Designing a minibinder for a Sphingobacteriaceae lysozyme

The target is a lysozyme from Sphingobacteriaceae: MRPSEKAIQAIKNREKLRLVSYKLPGEKHYTIGWGHYCDRTPELDRPGARISRAQADAFLMQDVLEKTKALNSFLKVDVSQDVYDALVSTLYQYNPKNLYLRYIFERINFGATVPTIAKLISSIPSNKYNKKARKVDALLATTGKVHDIDTIKV

The starting binder, and first parent, is: MEPFLSKEELDEEVREARARAARLGIEVSDDEAKEAIELFDQLMNPASPHGGDPDSPQAKRFRRLLNAIRKRSQ

A model of the two together, with the target as the first chain:
Amino acid sequence: MRPSEKAIQAIKNREKLRLVSYKLPGEKHYTIGWGHYCDRTPELDRPGARISRAQADAFLMQDVLEKTKALNSFLKVDVSQDVYDALVSTLYQYNPKNLYLRYIFERINFGATVPTIAKLISSIPSNKYNKKARKVDALLATTGKVHDIDTIKV
Amino acid sequence: MEPFLSKEELDEEVREARARAARLGIEVSDDEAKEAIELFDQLMNPASPHGGDPDSPQAKRFRRLLNAIRKRSQ
């Protein structure tokens, strides 16, 4: 399967565009663009690195493709496009080897209703902002609508 | 501790899991499906004594149960 524009929109709404590199407290590497972590982009892993909007979009699509390849390798059953888009949006923020994601994939492969998949996404341990992000993803899975993260209450 | 699924939600999850298995030619009993789902709930709940521990007895039992079910299709 491939992600739709809904997955891309959910990621863009959440990650916000930053054309100058920044470093979050406690992280080893800089971030730039639509949340592109520069652990494997050493030329941008520095203060004051700058990219264009076109470069940010290219990194986004490359990062999404990588997460999609990982997702397709873990899923052994068909899911709706809305569930798939929600999982891509969620997986964008996590290492695919994250324990909670692995349990979610196993549960889906066993057989889960869409409401339960949404509950599982919402149950990933997260800070306050990422709890909002998981609720956006859960609502995408259940309703097919991409909610604005800035209007979500948790 | 509040359960992850209500009794009614669990019954629906059991039906869904068994229906999916049947589409793949795999027979799974109500009891097996219920056990797998309940073990999963224990693993995903961070407040559970076993939540998030891949080496817990519950995580090991869950993996053994899924592997046994998967082998029925081979």

All structures and binding effects described here are computed, and none is measured.

Evaluate A17L+F40L: better binder, worse binder, or equivalent? A far worse binder, by prediction. In the parent, binder Ala17 rests against target Phe110, and binder Phe40 lies across target Tyr103, Ile104, Arg107 and Leu120. The variant finds no reliable placement. Crowding at 17 or loss of the broad ring at 40 could be responsible.

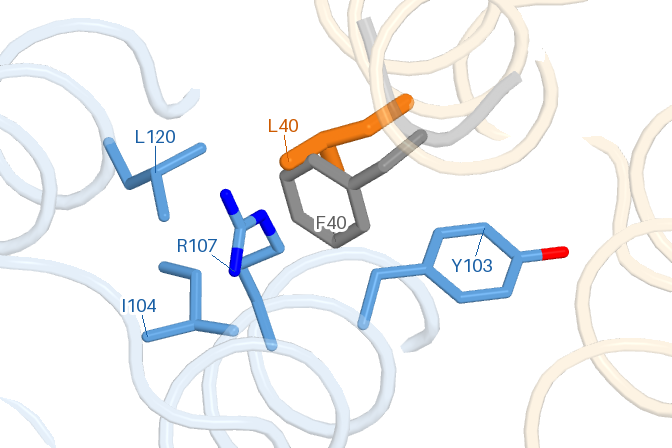
F40L beside target Tyr103, Ile104, Arg107 and Leu120, with the old side chain gray, the new one orange and target residues blue. Dashes in these pictures mark polar contacts in a single prediction; the text follows the consensus of the predictions, so the two can differ.

Would M1Y+A21F+M44L outcompete the parent for the target? Yes, it is predicted to. Binder position 21 had no lasting contact as alanine, but its new ring reaches target Phe110, a plausible hydrophobic gain. Binder Leu44 keeps methionine's contacts with target Tyr103 and Ile104 while giving up Tyr100, and binder position 1 stays unengaged. All three changes pass into the new parent.

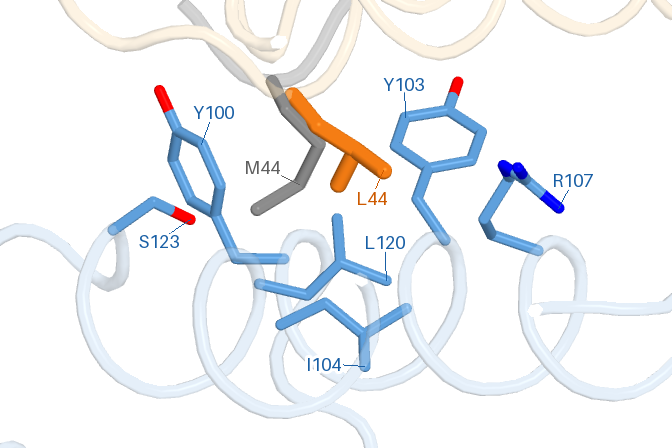
M44L among target Tyr100, Tyr103, Ile104 and Leu120.

Can E9K+F21L+A36F out-bind the parent? No, it is predicted to fall far short. No convincing complex forms. Binder Glu9 had a salt bridge to target Lys119, which a lysine would tend to repel. Binder Phe21 and Ala36 both touched target Phe110, so shrinking one and enlarging the other may also spoil that fit.

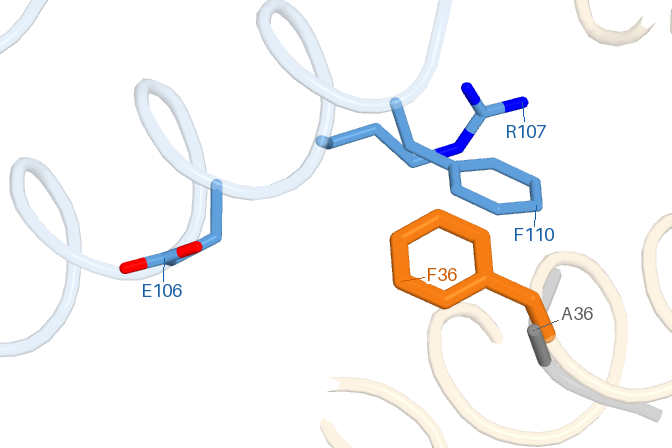
A36F beside target Glu106, Arg107 and Phe110.

Evaluate A17H+R20L+L44E: better, worse, or equivalent? Much worse, as modelled, with no dependable binding arrangement. Histidine adds bulk where binder Ala17 met target Phe110. Leucine cannot reproduce the side-chain hydrogen bond from binder Arg20 to the backbone of target Asn109. Glutamate puts a charge where binder Leu44 met hydrophobic target Tyr103 and Ile104. Any of these could contribute.

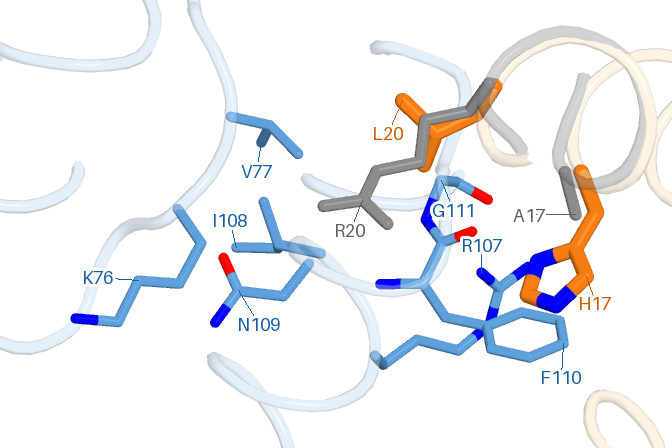
R20L+A17H, overlaid on the parent complex, near target Val77, Asn109, Phe110 and Gly111.

Would L24K+R70Y outcompete the parent? Yes, the prediction is that it would. Binder Lys24 grazes target Lys76 and Val77, where leucine had no regular partner. Binder position 70 trades a salt bridge with target Glu106 for light contact with target Asn109 and Phe110, and binder Arg63 takes over the bridge. Such faint additions do not clearly explain the gain, but both changes are kept.

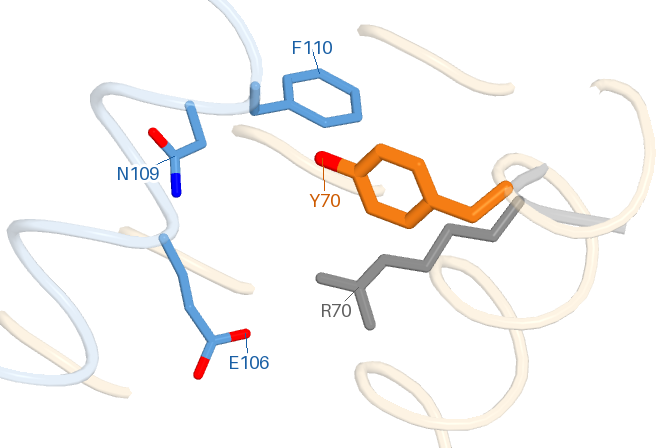
R70Y with target Glu106, Asn109 and Phe110.

Can E16K+A33M+L44V out-bind the parent? No, its computed binding is much poorer. Binder position 16 loses target Thr113, position 33 brushes target Leu99 instead of Phe110, and position 44 keeps target Tyr103 but exchanges Tyr100 and Ile104 for Glu106. Binder Glu13 also loses its hydrogen bond to the backbone of target Thr113. Together, these shifts suggest that the whole binder has slipped.

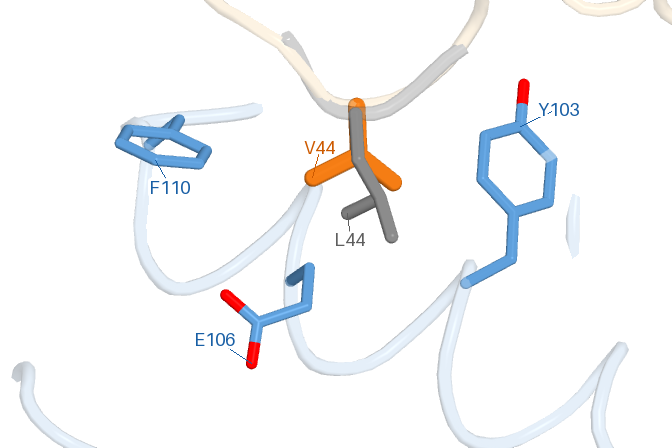
L44V near target Tyr103, Glu106 and Phe110, with the parent superimposed on the variant's placement.

Is E13K+E16H a better binder, a worse one, or equivalent? It is predicted to be far worse, and has no settled position on the target. Binder Glu13 made a salt bridge with target Arg107 and hydrogen bonds with target Thr113 and Thr116. Lysine reverses the charge and cannot accept those bonds, making it the likelier cause, although binder Glu16, which touched target Thr113, is replaced too.

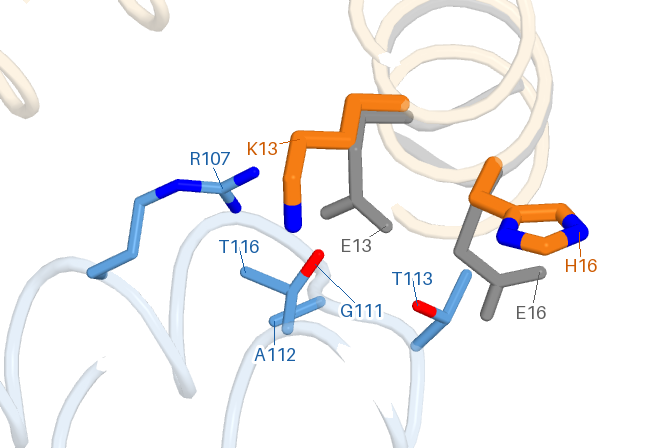
E13K+E16H, overlaid on the parent complex, facing target Arg107, Thr113 and Thr116.

Would F4L+R20H outcompete the parent? Yes, it is expected to. Binder His20 keeps arginine's contacts with target Val77 and Gly111, adds Phe110, and makes a hydrogen bond to the Asn109 backbone that this parent lacks. A compact polar ring may suit that spot. Binder Leu4 gives up target Leu120 and Ser123 but retains the backbone hydrogen bond to target Lys119. Both changes carry forward.

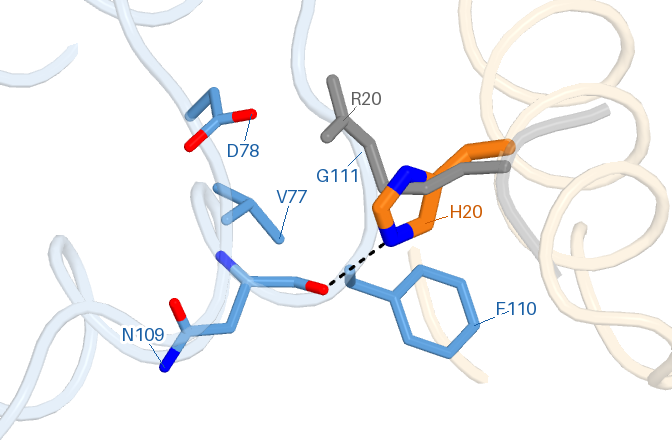
R20H beside target Val77, Asn109, Phe110 and Gly111.

Can F21Q+L43Q out-bind the parent? No, it falls short in the prediction. Binder positions 21 and 43 still touch target Phe110 and Tyr103, respectively, and binder Gln21 even adds a hydrogen bond to the Phe110 backbone. Polar amides probably cover these aromatic rings less favorably than the hydrophobic groups they replace.

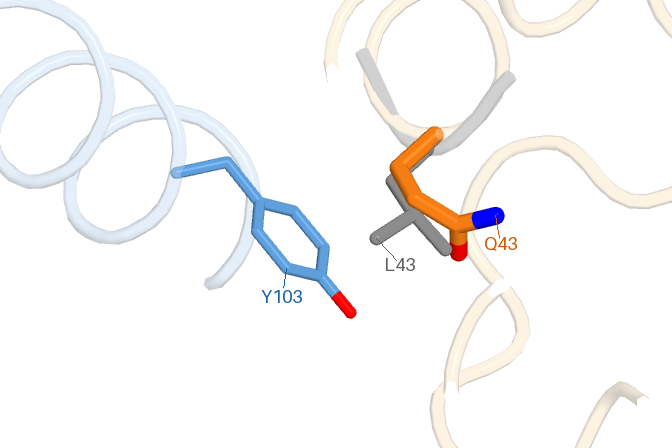
L43Q next to target Tyr103.

Evaluate E13T+F40K+P46M: better, worse, or equivalent? Far worse by computation, with no trustworthy complex. Threonine lacks the charge and reach that binder Glu13 brought to target Arg107, Thr113 and Thr116. Binder Phe40 lay against target Glu106, Arg107 and Phe110, and lysine removes that flat surface. Binder Pro46 only skimmed the target, so its replacement seems a lesser suspect.

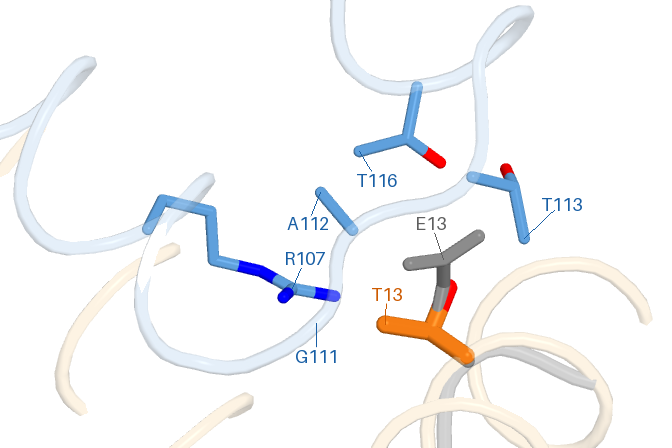
E13T, overlaid on the parent complex, near target Arg107, Thr113 and Thr116.

Would K24F+Y70V outcompete the parent? No, it is predicted to lose heavily. Binder Lys24 lightly touched target Lys76 and Val77, and in this parent binder Tyr70 hydrogen-bonds to the backbone of target Asn109, which valine's side chain cannot do. The variant cannot be placed with confidence, a larger effect than those modest contacts explain.

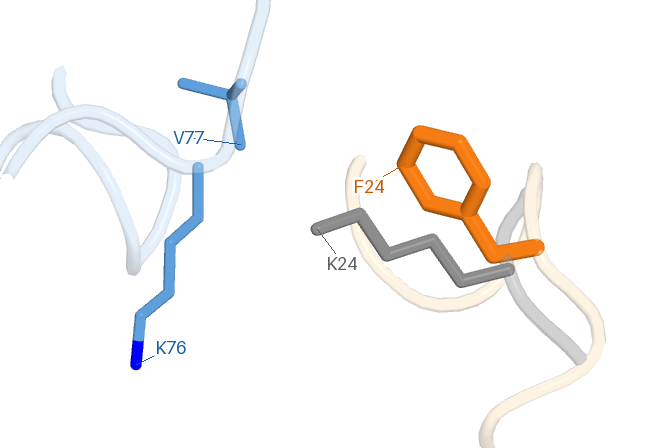
K24F beside target Lys76 and Val77.

Can A17T+P46L+R63K out-bind the parent? No, its modelled binding is weaker. Binder Thr17 still meets target Phe110, but nearby binder His20 loses both that ring and its bond to target Asn109, perhaps through crowding. Binder Lys63 drops arginine's salt bridge to target Glu106 despite having the same charge, and binder Leu46 loses proline's faint contacts.

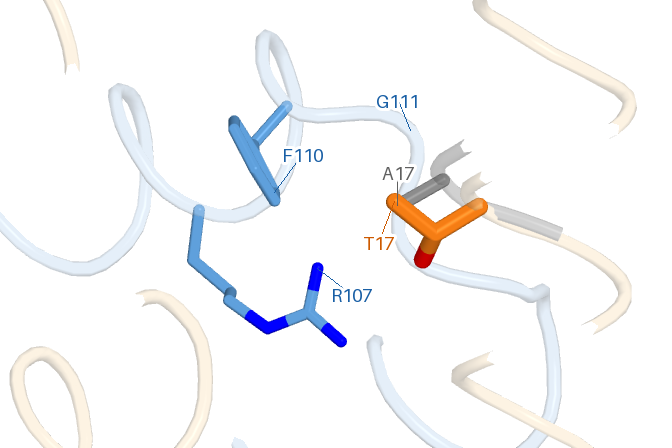
A17T with target Arg107, Phe110 and Gly111.

Evaluate I37L+S73G: better, worse, or equivalent? A better binder, as computed. Binder Leu37 touches target Arg107 and Phe110 just as isoleucine did, and position 73 has no lasting contact in either form. Elsewhere, binder Glu16 gains target Ala112, and binder Leu44 trades target Tyr100 for Arg107. The contacts leave the cause unclear. This variant becomes the parent.

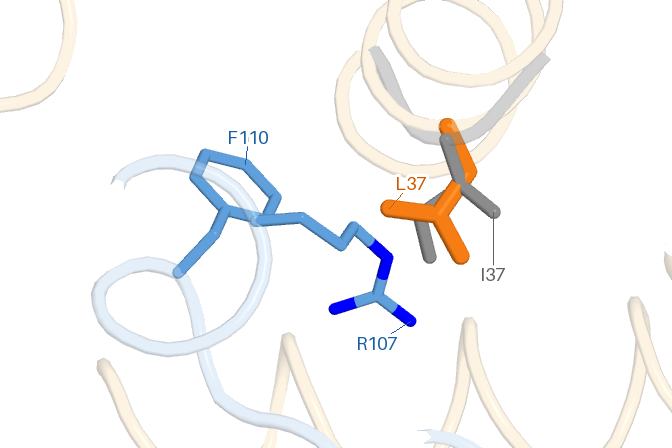
I37L against target Arg107 and Phe110.

Would A17K+A36F+L43V outcompete the parent? No, it is expected to lose by a wide margin, and no credible complex emerges. Binder Ala17 and Ala36 both touched target Phe110, so larger side chains may take up the room that ring needs. Valine also shortens the reach of binder position 43 toward target Tyr103.

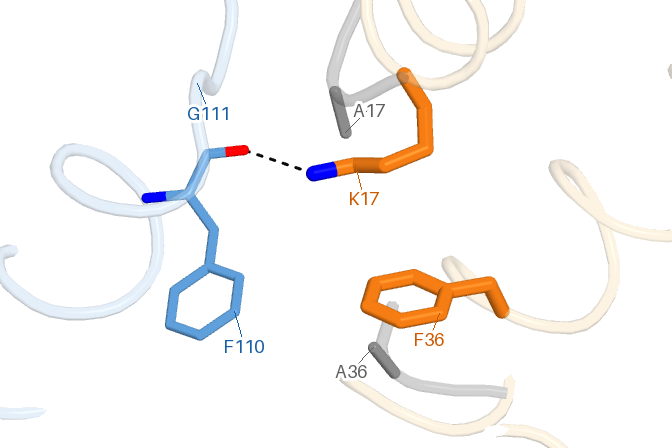
A17K+A36F near target Phe110 and Gly111.

Can L37Y+N45L+F62M out-bind the parent? No, the prediction puts it far behind. Binder Tyr37 keeps leucine's contacts with target Arg107 and Phe110, but Arg107 now pairs with binder Asp41 instead of Glu13, possibly displaced by the bigger ring. Binder position 45 loses a glancing contact with target Tyr100, and position 62 loses target Tyr103 and Glu106.

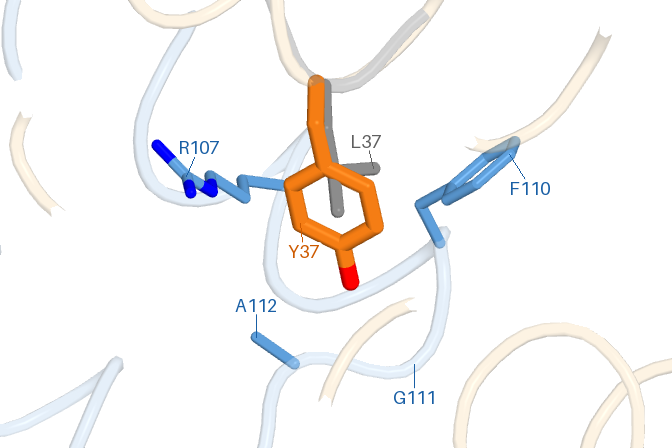
L37Y with target Arg107, Phe110, Gly111 and Ala112.

Is D11E+G51I better, worse, or equivalent? About equivalent in predicted binding, so the parent stays. Binder position 11 is unengaged either way. Binder Gly51 made a backbone hydrogen bond to target Tyr100, whereas isoleucine leans on that residue, and the two interactions may roughly balance.

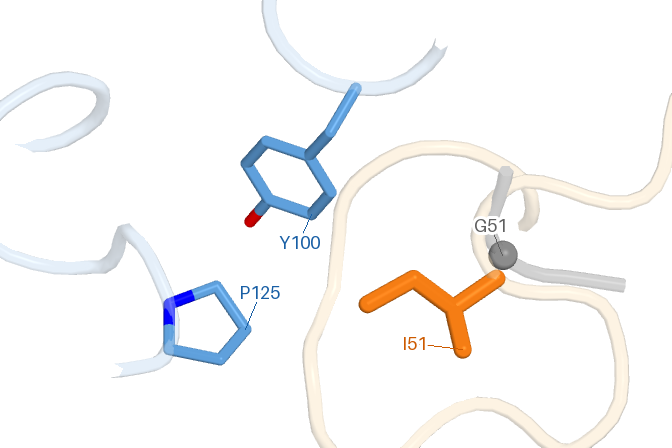
G51I beside target Tyr100 and Pro125.

Would K34R+G51I+F62L outcompete the parent? Yes, as modelled it would. Binder Ile51 now replaces glycine's hydrogen bond with contacts to both target Tyr100 and Pro125, while binder Leu44 gains packing and a backbone hydrogen bond with Tyr100. Binder Leu62 lets go of target Tyr103 and Glu106, and position 34 remains unengaged. Since G51I was also part of the previous round's tie, the gain seems to depend on the accompanying changes. All three are kept.

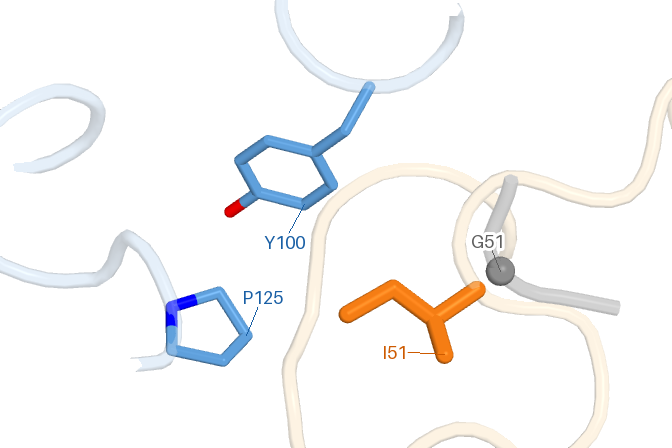
G51I with target Tyr100 and Pro125.

Can E13D+L37I out-bind the parent? No, it is predicted to roughly tie, and the parent is retained. Binder Asp13 loses some packing on target Thr113 but preserves the salt bridge to Arg107 and the hydrogen bonds to Thr113 and Thr116, suggesting that the carboxylate matters more than side-chain length. Binder Ile37, like leucine, meets target Arg107 and Phe110.

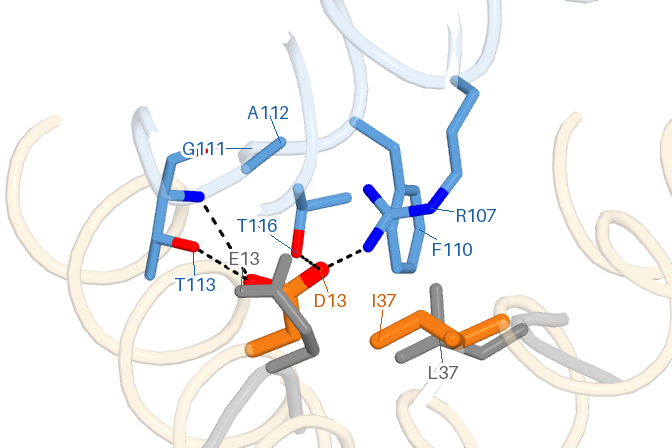
E13D+L37I near target Arg107, Phe110, Thr113 and Thr116.

The best design overall comes from the K34R+G51I+F62L round and is predicted to bind far better than the start, with a confidently modelled interface: YEPLLSKEELDEEVREARAHFARKGIEVSDDEAREALELFDQLLNPASPHIGDPDSPQAKRLRRLLNAIYKRGQ

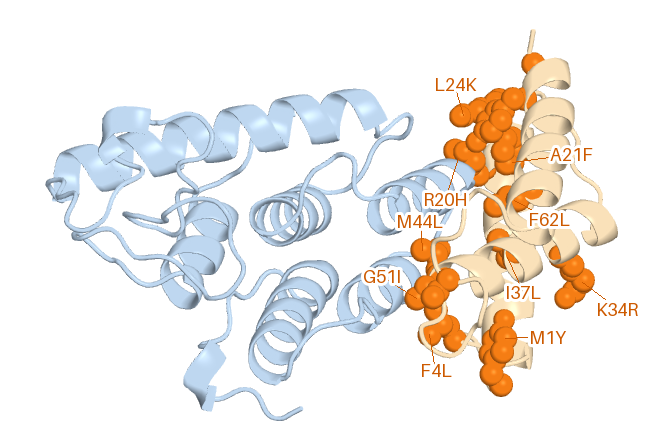
The whole final complex, with the target pale blue, the binder pale orange and side chains that differ from the start as orange spheres.

What does this target want from a binder? The predictions favor a close-fitting hydrophobic pocket around target Phe110, made from small binder Ala17 and Ala36, aromatic Phe21 and Phe40, and leucine or isoleucine at 37. At its edge, binder His20 combines ring contact with a hydrogen bond to the target backbone. Hydrophobic binder Leu43, Leu44 and Ile51 cover a further patch around target Tyr100, Tyr103 and Ile104.

They also favor an acid at binder position 13 to engage target Arg107, Thr113 and Thr116, supported by salt bridges from binder Glu9 to target Lys119 and from binder Arg63 to target Glu106. In the binder, they disfavor extra bulk at 17 or 36, tyrosine at 37, lysine at 9 or 13, and polar or charged side chains at 21, 40, 43 or 44. Every round combines changes, so each of these single-position preferences is an inference.